Mutating a nanobody against an Actinomycetes DUF1801 protein

The starting design was a 125-residue nanobody (VHH) that sat with CDR3 against a helical face of its target, a DUF1801 domain-containing protein from an Actinomycetes bacterium, and CDR1 against the neighboring loops. All structures here, and all gains, losses and ties in binding, were computed rather than measured.

Target sequence: MTVIDDFLVGVKEPQRSVLLELRKVILEFIPDAEECISYNLPCFKVDGKGIAGFDAYKNHNSYFPFSGHVFQELTSELEGYTFTKGSLHFSKDECLPRDLVKRLIEVRLAQAF

Starting nanobody: QVQLVESGGGLVQAGGSLRLACIASGRTRILYAMAWFRQAPGKEREFVAAIRLSSGTTYYGESVKGRFTISRDNAKNTVYLQMNRLKPEDTAVYFCAADMIVRDTYNRPSYYYFWGQGTQVTVSS

Backbone model:
């Protein structure tokens, strides 16, 4: 039982299942990441740095790279998505593709280390 | 930051053996895999072998299967490449590399964030 498990108890379906899937995908790439709550949302830290996070909103989910410079490296991969410098929106009903999650983590790790 | 230092290269006659070592230092706990690549003059960098640090699972390039063995000593943050039955075609600079994520494959140089300076292996006939 982790703090992210506790967070997700309060999230309604279908977003709970979608975010559980995203959590699983993130941990496939960085299995030793520390799971925590940061800025009141689930966060995955590597060596003290936030690498990935997510939250559920009324009409969408969001992915957070914890850097304002990640999405600019991925503009072609992000065609069709709505994003700001720090937040990538995705469907309440469908998780981000596994290869996109990999790229988001890769770019963030390259910047952080 | 992570630093990788190779050792054990040198000159050896065909049919002989060498053992390379790569010592990782710094923030080594962020590493999930280490690998060896080699580059001969006028050729592209070629995958030799990789190992997942936690599980010990190993991967080999086709040209070295059955002759080379990669291993690890996590207590020393060291990865080894045992090279047996060496051929002149194995002559190259051998590079150690390290990766920060778990992947399905390990054979592309672009996967690796940290690189050593390389060690020369020369196999004479």
């Amino acid at each position: 039982m982790t703090v992210i498990d506790d967070f997700l108890v309060g999230v309604k379906e279908p977003q709970r299942s979608v975010l559980l899937e995203l959590r699983k995908v993130i941990l496939e790439f960085i299995p030793d990441a520390e799971e925590c709550i940061s800025y009141n949302l689930p966060c995955f830290k590597v060596d003290g740095k936030g690498i990935a996070g997510f939250d559920a909103y009324k009409n969408h989910n969001s992915y957070f790279p914890f850097s304002g410079h990640v999405f600019q490296e991925l503009t072609s991969e992000l065609e069709g998505y709505t994003f700001t410098k720090g937040s990538l929106h995705f469907s309440k009903d469908e998780c981000l593709p596994r290869d996109l999650v990999k790229r988001l983590i890769e770019v963030r790790l390259a910047q952080a280390f | 930051q992570v630093q990788l230092v190779e050792s054990g290269g040198g000159l050896v006659q065909a049919g002989g053996s060498l053992r390379l070592a790569c010592i990782a230092s710094g923030r080594t706990r962020i590493l999930y895999a280490m690998a060896w690549f080699r580059q001969a003059p006028g050729k592209e960098r070629e995958f030799v072998a990789a190992i997942r640090l936690s599980s010990g699972t190993t991967y080999y390039g086709e040209s070295v299967k059955g002759r080379f063995t990669i291993s690890r000593d996590n207590a020393k943050n060291t990865v080894y490449l045992q090279m047996n039955r060496l051929k002149p075609e194995d002559t190259a600079v051998y590079f150690c590399a390290a990766d920060m994520i778990v992947r399905d494959t390990y054979n592309r140089p672009s996967y690796y964030y940290f690189w050593g300076q390389g060690t020369q292996v020369t196999v004479s006939s």

Numbering is sequential along each chain, with no antibody scheme. In CDR1, binder R27 and R29 formed salt bridges with target D47, while binder I30 and Y32 packed against the target's loops. In CDR3, binder M100, I101, V102 and Y113 made nonpolar contacts, and R103 and D104 paired with opposite charges. Each candidate was one mutation of the working design, meaning the best design up to that point.

1. R103N replaced a CDR3 arginine that formed a salt bridge with target E106. The variant was predicted to bind far worse, and the starting design was kept. No reliable bound structure emerged. Asparagine is short and neutral, so it probably could not substitute for arginine's reach and charge.

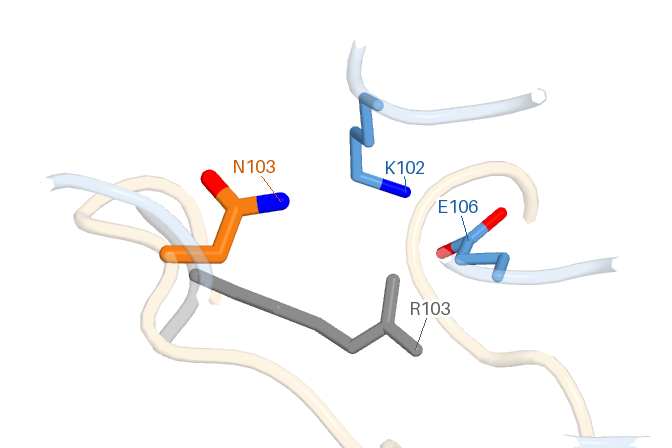
R103N near target K102 and E106, with the old side chain in gray, the new one in orange and target residues in blue. The close-ups each come from a single predicted structure, whose polar contacts are dashed; the discussion ignores those that don't recur across predictions.

2. I101M changed a CDR3 residue that lay against target F29 and E106. By the prediction, this variant should bind more tightly, and it became the working design. Methionine kept those contacts and also reached target K102, I105 and L109, while binder V102 and Y113 picked up packing on target F29 and L109, respectively. The longer, flexible chain seemed to fill the space between the helices better.

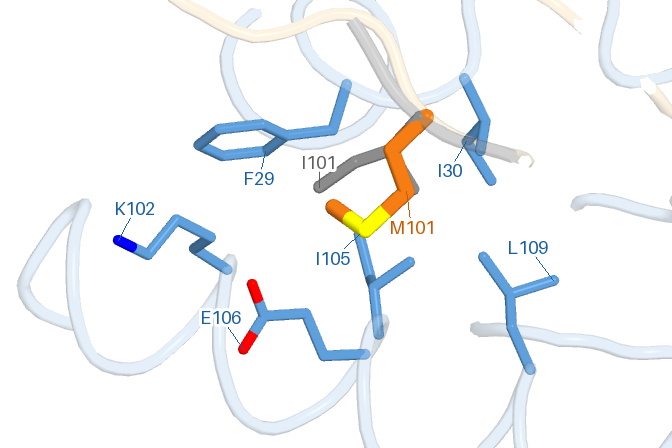
I101M among target F29, K102, I105, E106 and L109.

3. D104W put a bulky aromatic ring where a CDR3 aspartate had paired with target R98. This was expected to lower affinity sharply and was not kept. The complex could not be modelled with confidence. Losing the charge pair likely hurt, and the ring may also have been hard to accommodate.

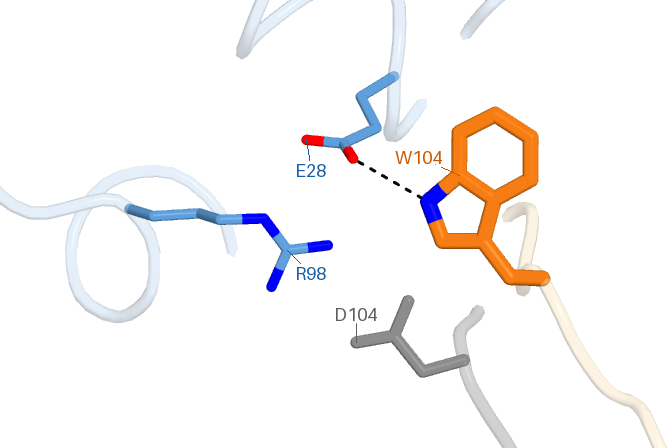
D104W beside target E28 and R98.

4. Y113F removed the hydroxyl from a CDR3 tyrosine that packed on target L109 and A110 and, in the working design, hydrogen-bonded to the backbone of target E106. With it, the target was predicted to be held more tightly, so it was carried forward. The ring now rested on target E106, L109 and A110, and binder F114 gained contact with the target's own F113. Ring packing apparently mattered more here than the hydrogen bond.

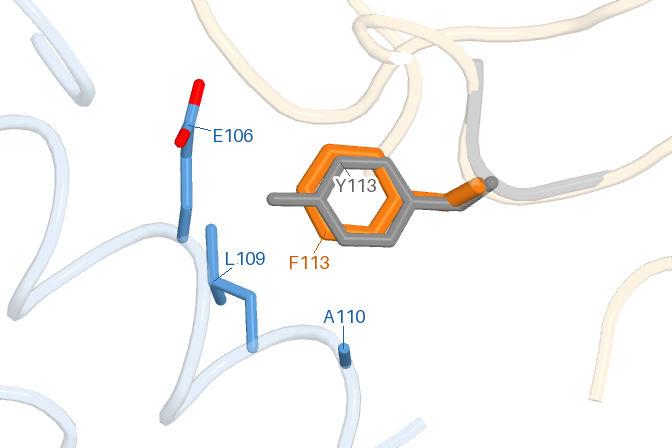
Y113F against target E106, L109 and A110.

5. S55G trimmed a CDR2 serine that had no consistent contact with the target. The variant bound about as well in the calculation, and the working design stayed. Glycine made no steady contact either, which probably explained the tie. Elsewhere, binder R27 drew away from target K49 and F113 at no evident cost.

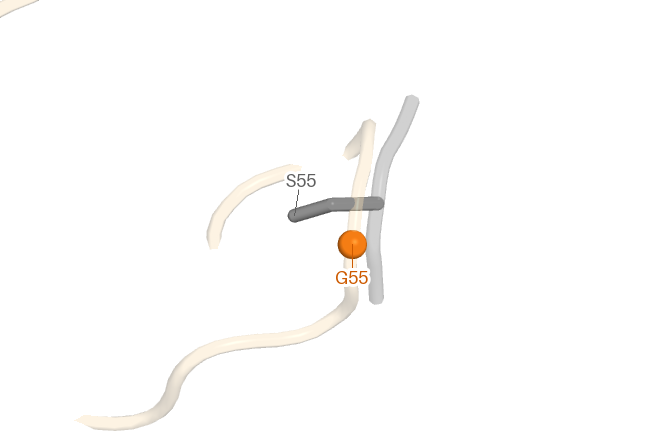
S55G, with no target residue near enough to be drawn.

6. V102I enlarged a CDR3 valine that touched target F29 and P31 and shared a backbone-to-backbone hydrogen bond with that F29. Binding was predicted to match the working design, so valine stayed. Isoleucine preserved all of this, though binder R27 lost its packing on target F113. The extra carbon seemed to find nothing useful to do.

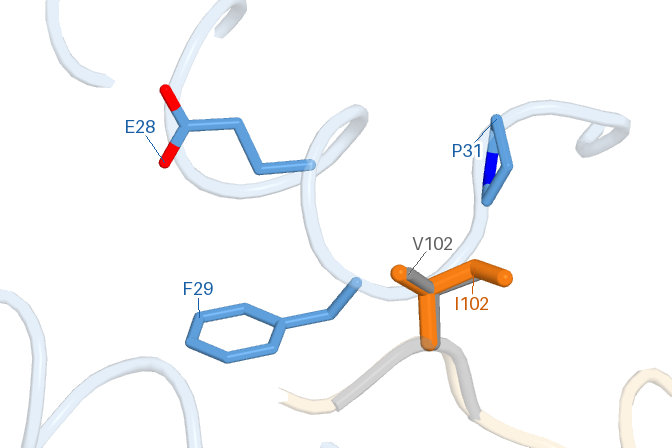
V102I next to target E28, F29 and P31.

7. D104E lengthened the binder's acidic partner for target R98. This was expected to leave affinity intact, and aspartate was retained. Glutamate formed the same salt bridge, suggesting that the site allowed some play in length while the charge remained.

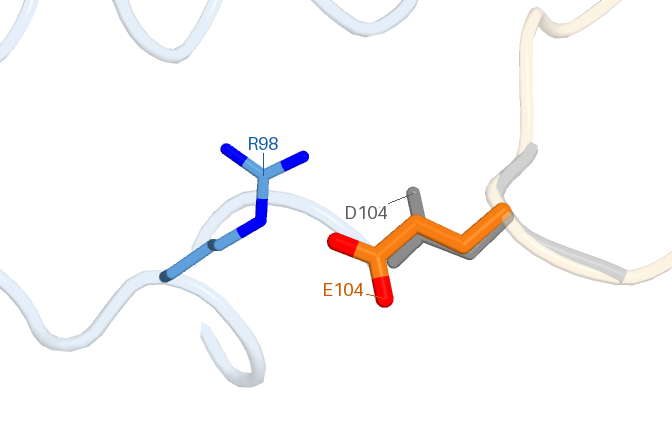
D104E facing target R98.

8. F114M swapped out the CDR3 ring that packed on target F113. The modelled hold on the target was weaker, and the mutation was dropped. Methionine found no stable contact, and binder R27 left target K49 and F113. A flexible chain was probably a poor stand-in for a flat ring against another aromatic.

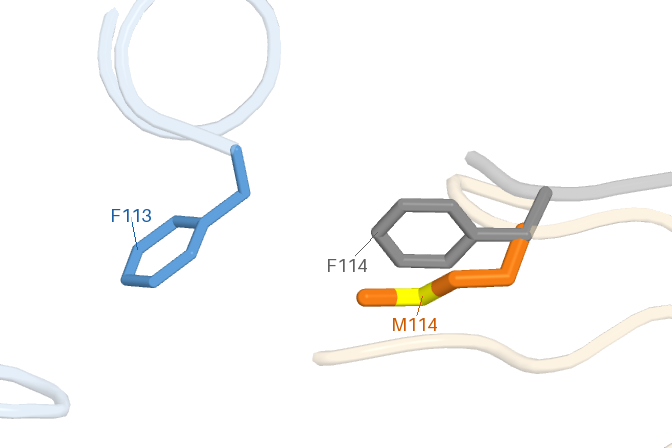
F114M near target F113.

9. D104Q put a neutral amide in place of the binder aspartate paired with target R98. The variant was computed to bind worse and was set aside. Glutamine only grazed that arginine, while binder R27 lost its proximity to target K49 and F113, and binder I30 its packing on target D47. Since the similarly sized glutamate had been tolerated, the missing charge was the likely cause.

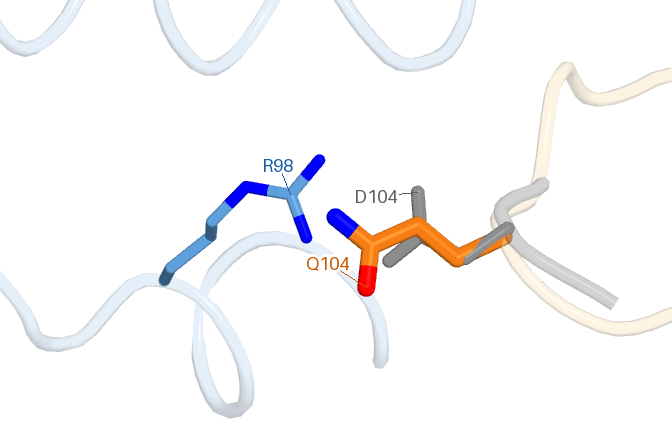
D104Q facing target R98.

10. F114I placed a branched aliphatic side chain where the binder's ring met target F113. According to the prediction, this variant should bind much less tightly, so phenylalanine stayed. No trustworthy binding pose was found. Together with the methionine result, this suggested that hydrophobicity alone was not enough here.

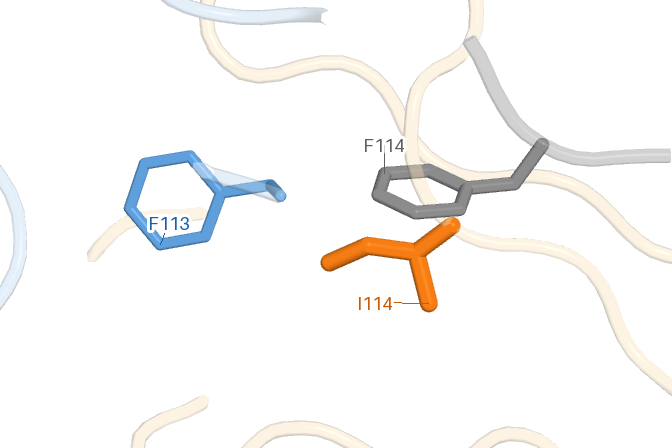
F114I near target F113.

11. M101V shortened the binder methionine that spanned target F29, K102, I105, E106 and L109. A large drop in affinity was expected, and methionine was kept. Valine reached only target F29, and binder R103 ended up near the like-charged target K102. Across valine, isoleucine and methionine, greater reach appeared to mean a better fit.

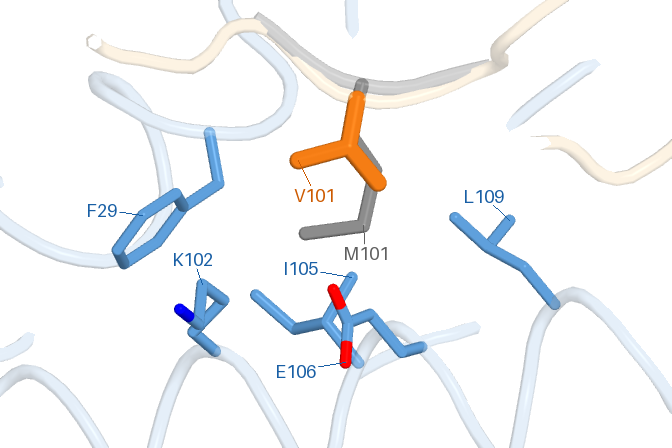
M101V among target F29, K102, I105, E106 and L109.

12. F113P replaced the binder ring lying on target E106, L109 and A110. Had it been adopted, the predicted grip on the target would have been far weaker. Proline made no lasting contact, and binder M101 came off target K102. Besides removing the ring, proline may have distorted the CDR3 backbone.

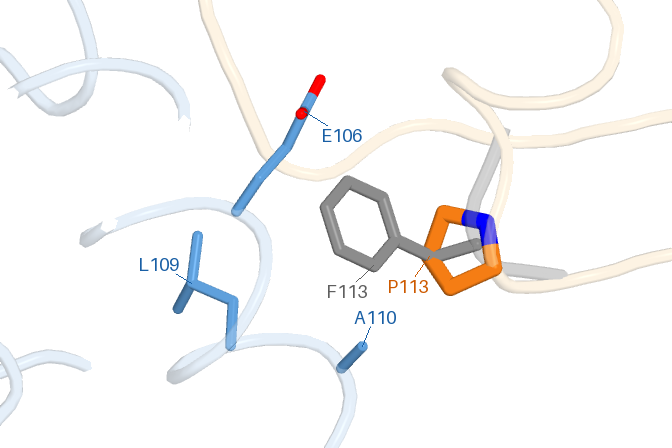
F113P beside target E106, L109 and A110.

13. V102P changed the binder residue that packed on target F29 and P31 and hydrogen-bonded to the F29 backbone. The variant was modelled as binding far worse and was discarded. It gave no dependable complex. Unlike valine and isoleucine, proline has no backbone NH and restricts the main chain, and either feature could have broken the backbone pairing.

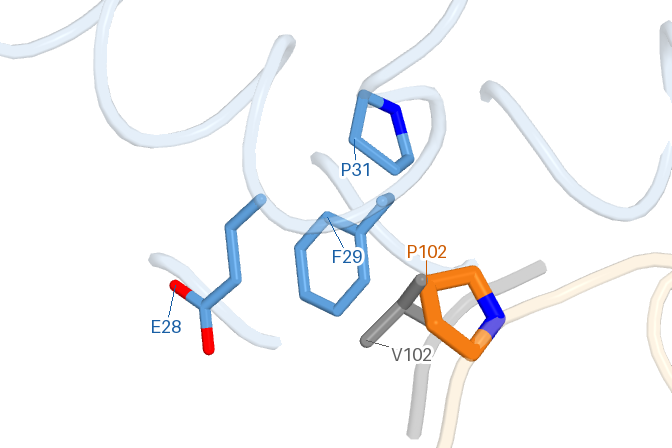
V102P next to target E28, F29 and P31.

14. Y32E replaced a CDR1 tyrosine that packed on target I30, P31 and D32 and hydrogen-bonded to the backbone of that aspartate. The prediction was much looser binding than the working design, which stayed in place. The variant could not be placed confidently on the target. A negative charge was plausibly unwelcome beside target D32 and its nonpolar neighbors.

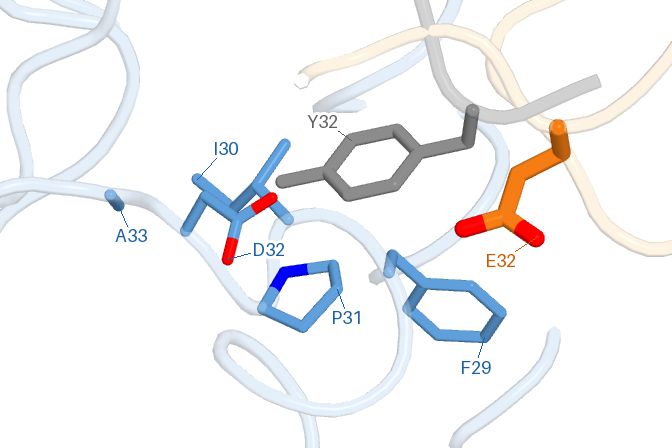
Y32E by target F29, I30, P31 and D32.

15. F113K exchanged the binder ring on target E106, L109 and A110 for a long, positively charged chain. This was expected to lower affinity and was not adopted. Lysine hydrogen-bonded to the backbone of target A110 and F113, but the ring's packing was gone, and binder F114 lost contact with target F113. The polar bonds seemed to make up only part of the loss.

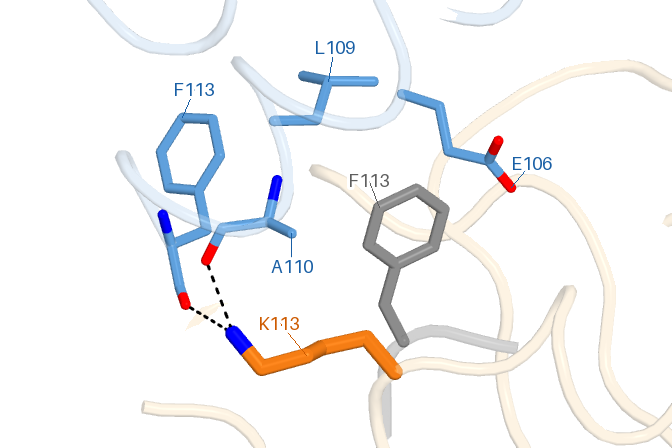
Binder F113K near target E106, L109, A110 and F113.

16. I30M altered a CDR1 residue that, in the working design, touched target V46, D47 and F113. The target was predicted to be held equally tightly, so isoleucine remained. Methionine kept target V46 and F113 but not D47, and binder R27 again moved off target K49 and F113. Either hydrophobic chain appeared adequate.

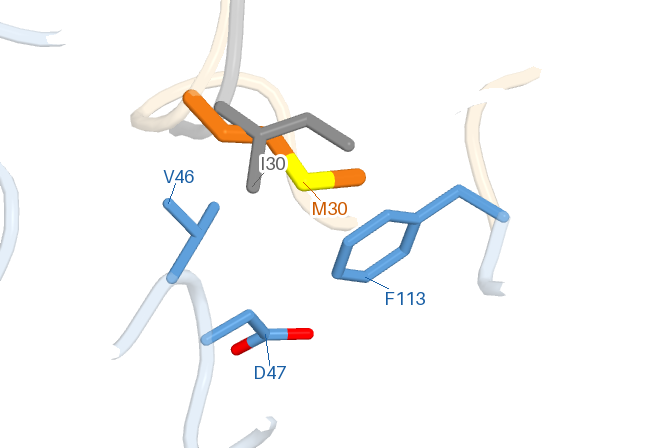
I30M against target V46, D47 and F113.

17. Y32L put a smaller, aliphatic residue in place of the binder tyrosine that lay along target I30, P31 and D32 and bonded to the backbone there. The variant was predicted to bind better and became the working design. Leucine only brushed target F29, P31 and D32, while binder R29 gained packing on target D47. These contacts did not clearly explain the gain, though a smaller, uncharged residue may have let CDR1 settle better.

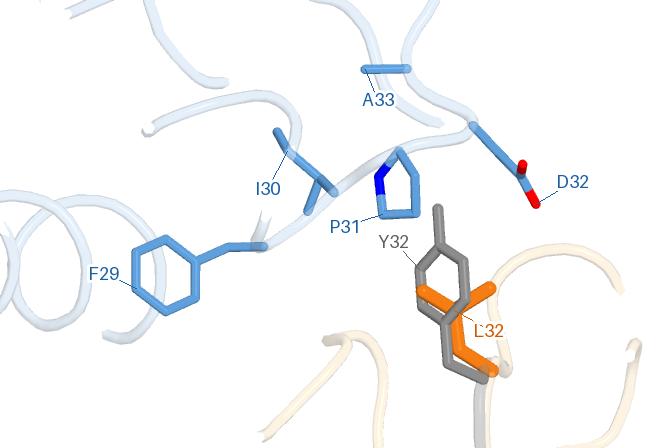
Y32L by target F29, I30, P31 and D32.

18. F113N introduced a small polar amide where the binder ring covered target E106, L109 and A110. Going by the model, this variant should bind far less tightly, and it was not kept. Asparagine hardly reached target L109 and A110. Binder R27 shifted from target K49 and F113 to pack on D47, and binder R29 lost its packing there. The largely nonpolar patch was probably left uncovered.

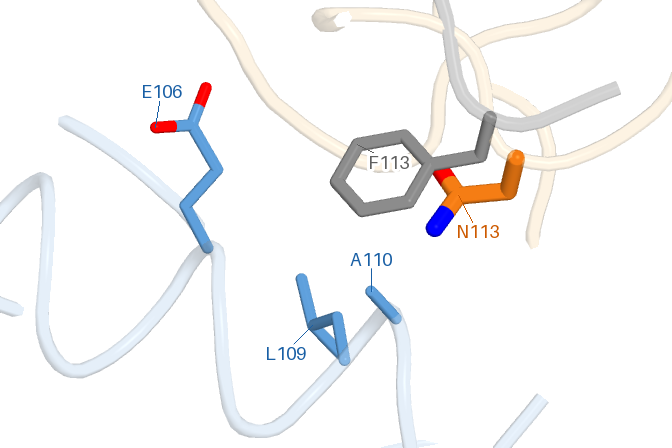
F113N beside target E106, L109 and A110.

The best design overall was Y32L+I101M+Y113F. It had a confidently modelled interface and was predicted to bind far better than the starting nanobody.

Final sequence: QVQLVESGGGLVQAGGSLRLACIASGRTRILLAMAWFRQAPGKEREFVAAIRLSSGTTYYGESVKGRFTISRDNAKNTVYLQMNRLKPEDTAVYFCAADMMVRDTYNRPSYYFFWGQGTQVTVSS

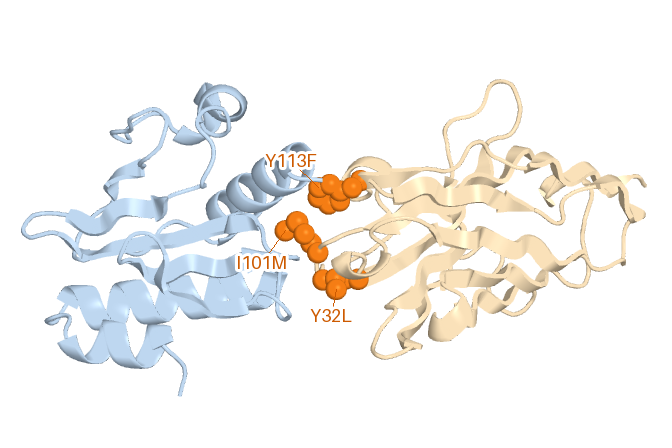
The final complex, with the target in pale blue, the binder in pale orange and the side chains that differ from the start as orange spheres.

For this target, the predictions favored nonpolar packing on the helices, supported by charge pairs. On the binder, that meant a long methionine at 101 reaching from target F29 to I105 and L109, a phenylalanine at 113 over target L109 and A110, and another at 114 against target F113. They also favored arginine at 103 for target E106, either acid at 104 for target R98, and valine or isoleucine at 102 to preserve the backbone bond to target F29. In CDR1, leucine did best at 32, and isoleucine or methionine served at 30. Binder R27, R29 and M100 remained in contact but were never varied.

The changes to avoid, by the same predictions, were neutralizing binder 103 or 104, shortening 101, giving up the ring at 113 or 114, putting proline at 102 or 113, and placing an acid at 32.